Designing a nanobody against ribonuclease M5

The target is ribonuclease M5 from Eubacteriales.

Target sequence: MIKELIVVEGKNDAHIIRQALGDVDVIWTEGYGLTKKKLDYIAEMANRQGVIVFTDPDTVGEQIRNRIRAHVPQTKHVYITKKAATKNGDIGVENAELNEIRRAFADIKQDQIIPQEIFVIQDLMAVGLMGSPKASKYRIAVSRKLGIGDSNAKQFLHRLNRFGISREEFFRAIEEVQCGEGS

Starting nanobody: QVQLQESGGGLVQAGGSLRLSCTVSGRPISDYQMGWFRQAAGKGREFVAAMFGYTGTTYHTDSVKGRFTISKDSAKNTMYLQMNSLKPEDTAVYYCAHLVYLKKRPDVSDVANWGQGTQVTVSS

The predicted pose of the binder on its target:
Amino acid sequence: MIKELIVVEGKNDAHIIRQALGDVDVIWTEGYGLTKKKLDYIAEMANRQGVIVFTDPDTVGEQIRNRIRAHVPQTKHVYITKKAATKNGDIGVENAELNEIRRAFADIKQDQIIPQEIFVIQDLMAVGLMGSPKASKYRIAVSRKLGIGDSNAKQFLHRLNRFGISREEFFRAIEEVQCGEGS
Amino acid sequence: QVQLQESGGGLVQAGGSLRLSCTVSGRPISDYQMGWFRQAAGKGREFVAAMFGYTGTTYHTDSVKGRFTISKDSAKNTMYLQMNSLKPEDTAVYYCAHLVYLKKRPDVSDVANWGQGTQVTVSS
Repeated sequence: MIKELIVVEGKNDAHIIRQALGDVDVIWTEGYGLTKKKLDYIAEMANRQGVIVFTDPDTVGEQIRNRIRAHVPQTKHVYITKKAATKNGDIGVENAELNEIRRAFADIKQDQIIPQEIFVIQDLMAVGLMGSPKASKYRIAVSRKLGIGDSNAKQFLHRLNRFGISREEFFRAIEEVQCGEGS
Repeated sequence: QVQLQESGGGLVQAGGSLRLSCTVSGRPISDYQMGWFRQAAGKGREFVAAMFGYTGTTYHTDSVKGRFTISKDSAKNTMYLQMNSLKPEDTAVYYCAHLVYLKKRPDVSDVANWGQGTQVTVSS
């Protein structure tokens, strides 16, 4: 059972969250409408029961996530793929099937208090996640295995370090994506 | 780009053994997906064996399975190809390769960087 307050972008997102997850605490920010009052409330709830941020997998959603992260340290994060959240070219959590939302919430990420620089750009280049013709395709696939959402190479690297992904987890995900599930 | 240096090629009689070496410069070999390819006279380069440096998972083409073993020594930052029970059809230039994509049957399009190659000649 999810005890954390779930923060989403809009009212329709909150509705689908309750349909997918049942009786959970959820609020919405109304896009860029994060007020100081809402941020202070989110900070209070993070101390009391924890907070999970779940936004659209787009630029606006990432900006909202980062504004909350800047005001409320140690927030938890859930990511959904663009494919799962897209309907007729429209990107939004409200477009996702309920099972895709449940799957996304099976892998909740938390920012490290003191992020370590475990990964560098050369790690991505060495395994074809940057600087090669199929880099974006493989990076998206690896991101989904790791539960860190779709991202460009720079965001991908930052999320690896920020969420404390181990080198073992990373290289296992690479192997699974590039060789298939080898068994 | 990773720098690769092969050694260990030569002339050997059929049924004999040879060990090829590929030294990786700069970053640890465990960060890379590495492999061996070979090119017989008048043919294209073909996959021989590959290794995912971190996990140690290996793949071998069917014609060398059971005879060739890919391995590494992380302390020396070196990959090896141990070739046993050599046959005349194993005669080729052998190339060390850095693979950006590790799949079960890599091909030349998966290679980001090649070594200079080392000749292996198996006499009948």

All structures and outcomes here are computed, not measured in the laboratory.

The first trial, F52L+V100I+Y101L (numbered sequentially along the chain), ranks far worse than its parent, the starting nanobody. In the binder's CDR3 loop, Tyr101 lies against target Lys134 and Tyr138 and hydrogen-bonds to Ser132 and the Lys134 backbone. Leucine touches Tyr138 and Gln178 but has no hydroxyl for those bonds. Binder Ile100 loosens a contact with target Gly128, while Leu52 in CDR2 settles against target Glu175. The missing bonds are a plausible cause, though no swap is isolated.

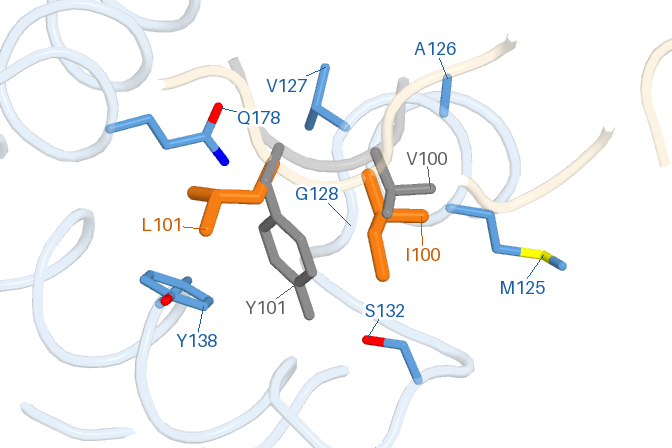
Y101L and V100I near target Gly128, Ser132 and Tyr138, with old side chains gray, new ones orange and target residues blue. Here and below, any dashes link polar atoms that lie close in one sampled model; the text counts only contacts that most of the models share.

D31S+F52L+Y101I underperforms in silico. In CDR1, Ser31 replaces a salt bridge to target Arg167 with a hydrogen bond, and binder Leu52 again meets target Glu175. Ile101, like leucine, reaches target Tyr138 and Gln178 without tyrosine's polar bonds, suggesting that hydrophobic contact alone is insufficient here.

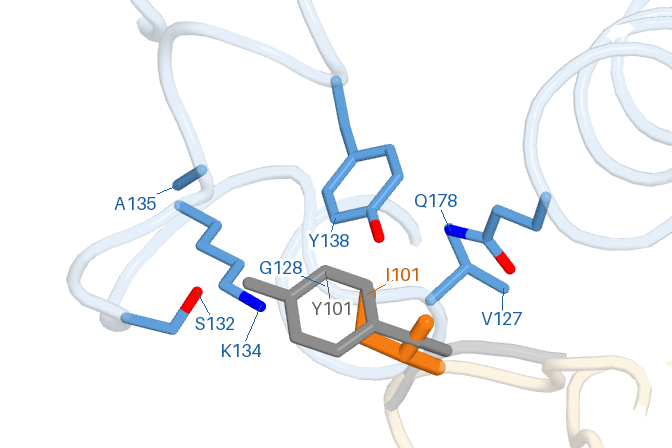
Y101I beside target Ser132, Lys134, Tyr138 and Gln178.

D31M+Y54K+Y101S brings a large predicted loss. The variant cannot be placed reliably, so only the old contacts offer clues. The swaps remove the charge paired with target Arg167, the CDR2 ring resting on target Arg167, Glu168 and Phe171, and the long reach of binder Tyr101.

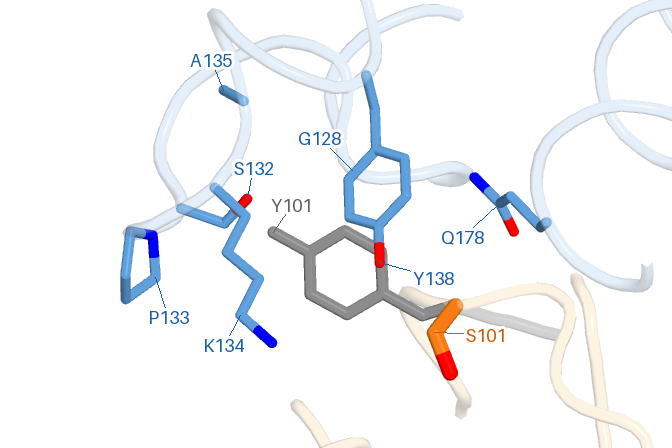
Y101S, overlaid on the parent's pose, near target Ser132, Lys134 and Tyr138.

Predicted affinity falls sharply with Q33M+T55N+L102T. In the parent, Gln33 in CDR1 and the backbone of Leu102 in CDR3 hydrogen-bond to target Gln178, while Thr55 in CDR2 bonds to target Glu175. Methionine lacks glutamine's amide, which may matter, but the variant's binding geometry is uncertain.

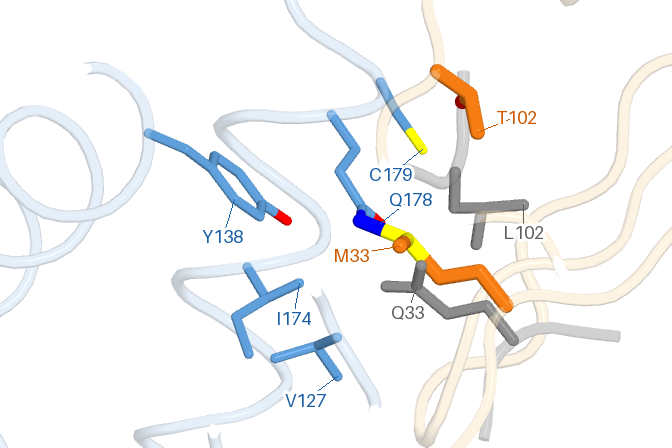
Q33M and L102T near target Val127 and Gln178.

V100L ranks better and becomes the parent. Leu100 keeps valine's contact with target Gly128 and adds a hydrogen bond from its own backbone to target Gln178. Binder Tyr101 gains a bond to the Gly128 backbone, although Gln33 leaves target Val127. Leucine branches farther from the main chain than valine does, which may let CDR3 seat more closely.

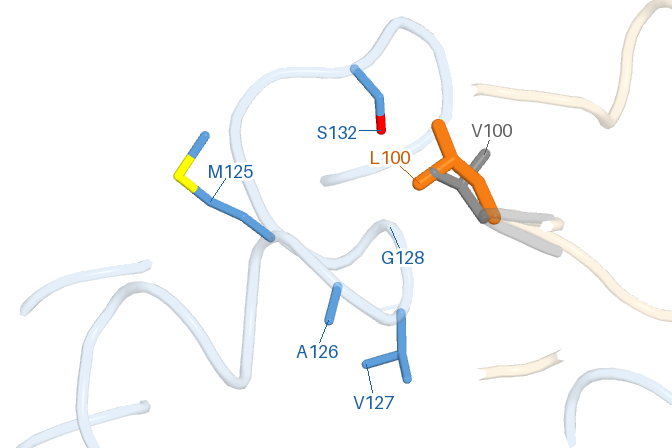
V100L beside target Ala126, Val127 and Gly128.

S30R is expected to hurt. Ser30 in CDR1 only grazes target Phe171, and the longer, charged arginine finds no lasting partner. Binder Asp31 gains contact with Phe171, but Tyr101 loses its bond to target Gly128, so the cost may be indirect.

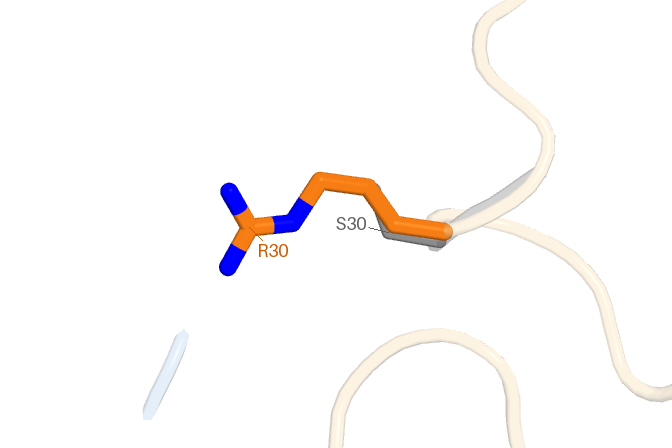
S30R, with no target residue near enough to show.

T57V+L100Y+Y101I ranks far worse. Val57 in CDR2 still touches target Glu175 but lacks threonine's bonding hydroxyl, and binder Thr55 loses its bond there too. The bulky Tyr100 meets target Ser132 and Pro133 instead of Gly128 and Gln178, while Ile101 gives up the bonds to target Gly128 and Ser132. Losses in both loops probably contribute.

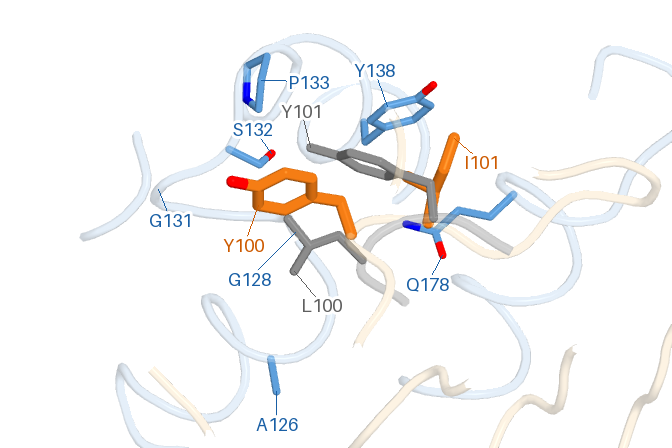
Y101I and L100Y among target Gly128, Ser132, Pro133 and Tyr138.

T55S+P106V+S109E outperforms the parent in silico, and all three swaps carry forward. The smaller Ser55 keeps the hydrogen bond to target Glu175 while shedding threonine's packing. In CDR3, position 106 makes no stable target contact before or after, and Glu109 now brushes target Lys134. The binder's unchanged Asp110 forms a new salt bridge with that lysine, which may explain the gain, though no single swap can be credited.

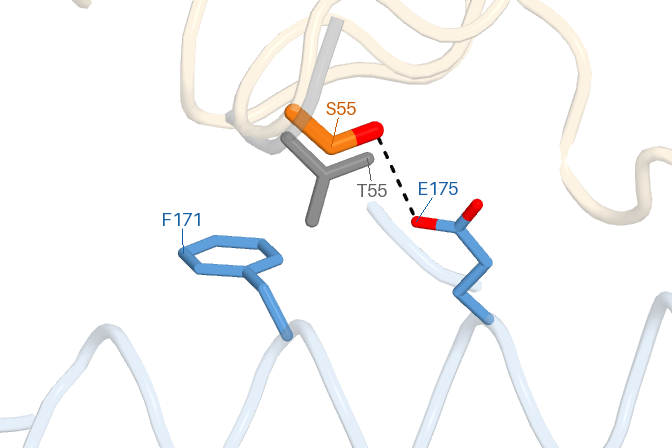
T55S beside target Phe171 and Glu175.

With S30H+D31S+L99F, predicted affinity falls steeply. Binder His30 and Phe99, like the residues they replace, only skim target Phe171 and Ala126, respectively. Ser31 escapes the like charge of target Asp123 but gives up the salt bridge to Arg167, and binder Asp110 parts from target Lys134. The lost charge pairs seem to outweigh any relief from repulsion.

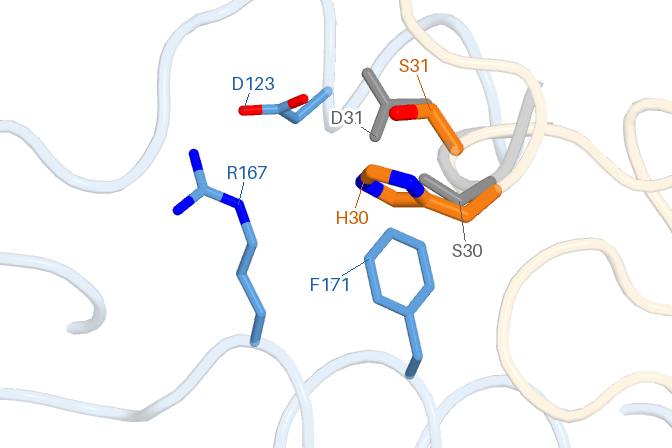
D31S and S30H near target Asp123, Arg167 and Phe171.

Y32I+H98R+L102Y is a predicted loss. Binder Tyr32 and His98 both press on target Ala126, with the histidine also bonding to its backbone, whereas their replacements hardly reach it. Tyr102 keeps the main-chain bond to target Gln178 and adds one to Cys179, but binder Gln33 loses its bond and Phe52 shifts toward target Phe171 and Ile174. The new contacts apparently do not repay the old.

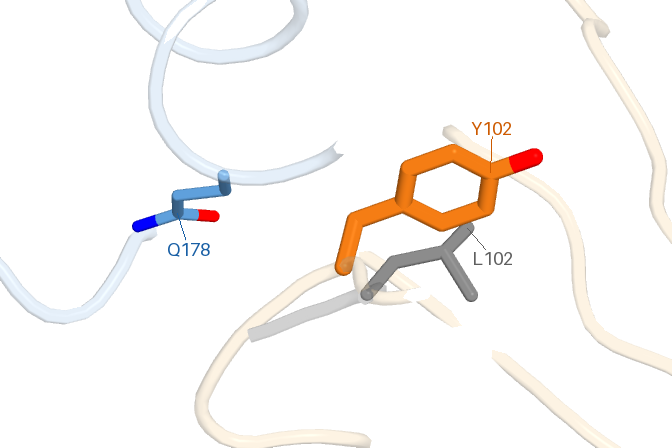
L102Y beside target Gln178.

L102I leaves the ranking about the same, so the parent stays. Isoleucine preserves the bond to target Gln178, reasonably enough for a bond made by the backbone. Neighboring binder Leu100 loses its own bond to Gln178 at no evident cost.

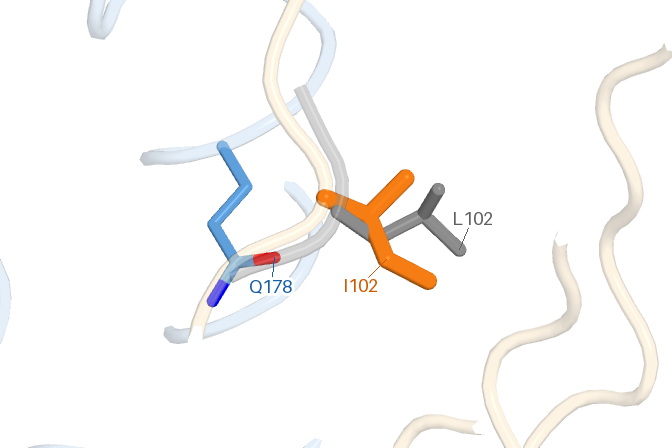
L102I beside target Gln178.

R27K+L100I+L102P underperforms badly in silico. No dependable model of the complex emerges. In the parent, Arg27 in CDR1 rests on target Gln122 and forms a salt bridge with Asp123. Lysine keeps the charge with less reach, isoleucine restores branching near the backbone at binder position 100, and proline removes the backbone NH at 102, where the loop bonds to target Gln178. Any of these could contribute.

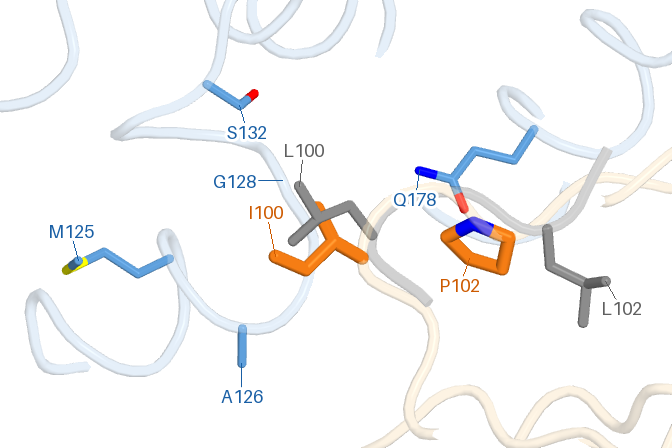
L100I and L102P near target Gly128 and Gln178.

R27H alone produces a large predicted loss. Histidine, shorter and mostly neutral, loses the salt bridge to target Asp123 and scarcely meets Gln122. Binder Tyr54 also slips off target Arg167, and Tyr101 off target Gln178, suggesting that the arginine steadies more than its own corner.

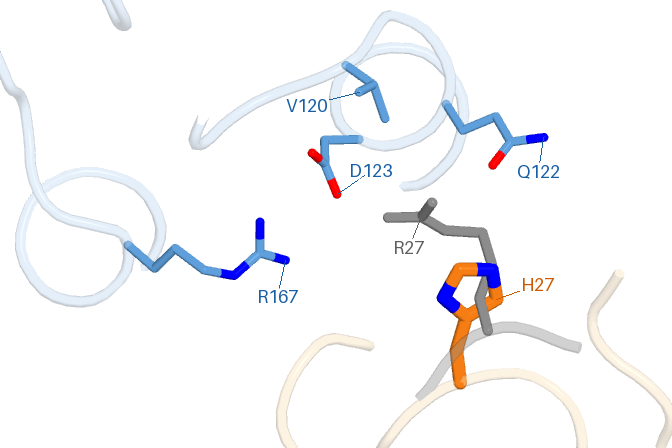
R27H near target Gln122, Asp123 and Arg167.

Predicted affinity rises with L99I+L102I+R105K, which becomes the parent. Ile99 gives up a faint contact with target Ala126, Ile102 retains the backbone bond to target Gln178, and binder position 105 still has no steady partner. These contacts do not explain the gain. Since L102I alone made little difference, the other CDR3 swaps or the combination presumably matter.

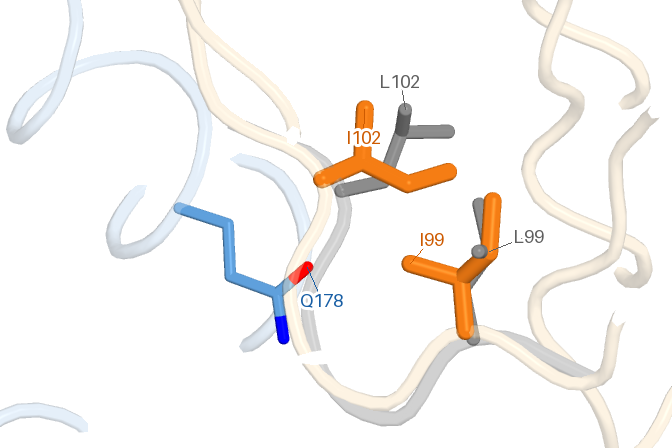
L102I and L99I, shown with target Gln178.

D110W ranks worse. Tryptophan can lie against target Lys134 but cannot pair with its charge as aspartate does. Binder Tyr101 also loses its bonds to target Gly128 and Ser132, perhaps because the large ring disturbs CDR3.

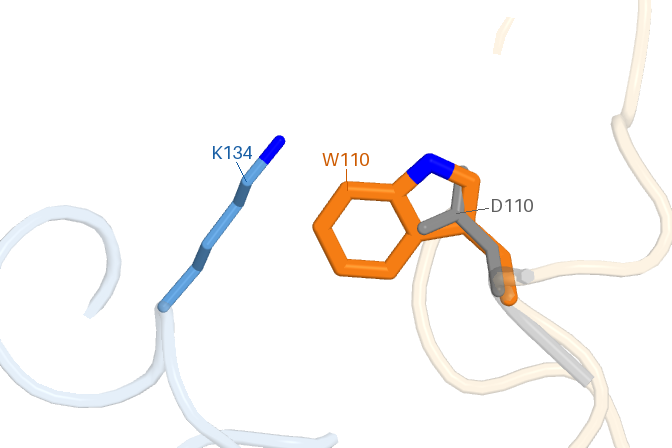
D110W beside target Lys134.

Y101R is expected to hurt. Arginine bonds to the backbone of target Gly128 and Pro133 and still touches Tyr138 and Gln178, but the Ser132 bond and the packing on Gly128 and Lys134 disappear. Binder Asp110 loses its salt bridge as well. A flexible positive side chain seems less suited than an aromatic ring to a site beside lysine.

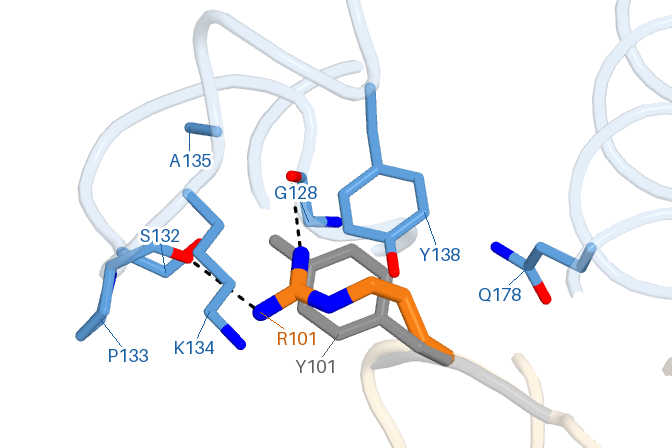
Y101R among target Gly128, Pro133, Lys134 and Tyr138.

F52R+Y101N+I102L underperforms in silico. Binder Phe52 covers target Glu175, Gln178 and Cys179, whereas arginine keeps Glu175, bonds to Gln178 and leaves Cys179. The short Asn101 bonds to target Tyr138 and Glu181 instead of Gly128 and Ser132. Binder Leu102 keeps its backbone bond, but Thr57 loses its hydrogen bond and Asp110 its salt bridge. The new polar contacts appear not to compensate.

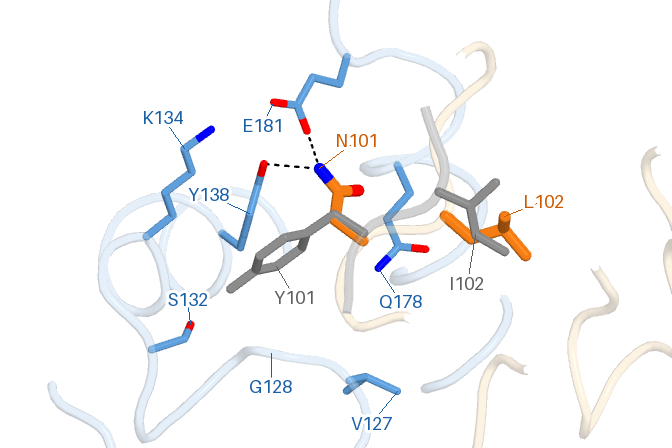
Y101N and I102L near target Tyr138, Gln178 and Glu181.

Predicted affinity falls with R27M. Methionine is long but uncharged, and it trades the contacts with target Gln122 and Asp123 for a glancing one with Ala126. Binder Tyr54 leaves target Arg167, and Thr57 loses its bond to target Glu175. Binder Tyr32 picks up a hydrogen bond to Asp123, which may be why the loss is smaller than with histidine.

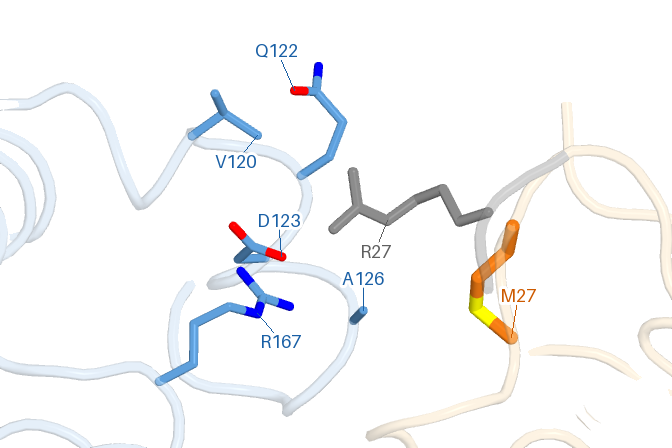
R27M near target Gln122, Asp123 and Ala126.

The best design carries T55S+L99I+V100L+L102I+R105K+P106V+S109E. It ranks far better than the starting nanobody, and its interface is predicted with confidence.

Final sequence: QVQLQESGGGLVQAGGSLRLSCTVSGRPISDYQMGWFRQAAGKGREFVAAMFGYSGTTYHTDSVKGRFTISKDSAKNTMYLQMNSLKPEDTAVYYCAHILYIKKKVDVEDVANWGQGTQVTVSS

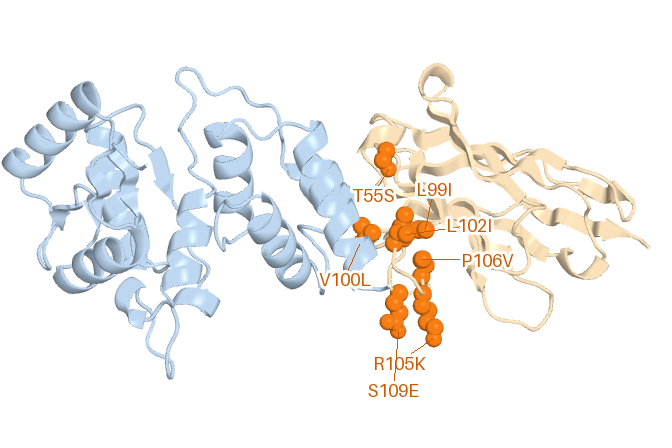
The final complex, with the target pale blue, the binder pale orange and side chains that differ from the start as orange spheres.

Against this target, the predictions favor a binder that matches exposed charges, with Arg27, Asp31 and Asp110 facing target Asp123, Arg167 and Lys134, respectively. In CDR3 they favor leucine at 100, against target Gly128, and tyrosine at 101, which combines packing on target Lys134 and Tyr138 with hydrogen bonds to the Gly128 and Ser132 loop. Binder position 102 reaches target Gln178 through its backbone and accepts leucine or isoleucine.

On the less direct evidence of combined swaps, the predictions also favor aromatic rings at binder positions 52 and 54, small hydroxyl side chains at 55 and 57 for target Glu175, Gln33 for target Gln178, and Tyr32 and His98 around target Ala126. They disfavor removing the paired charges, replacing binder Tyr101, or placing arginine at 30, and they suggest caution with extra bulk at 100 or proline at 102.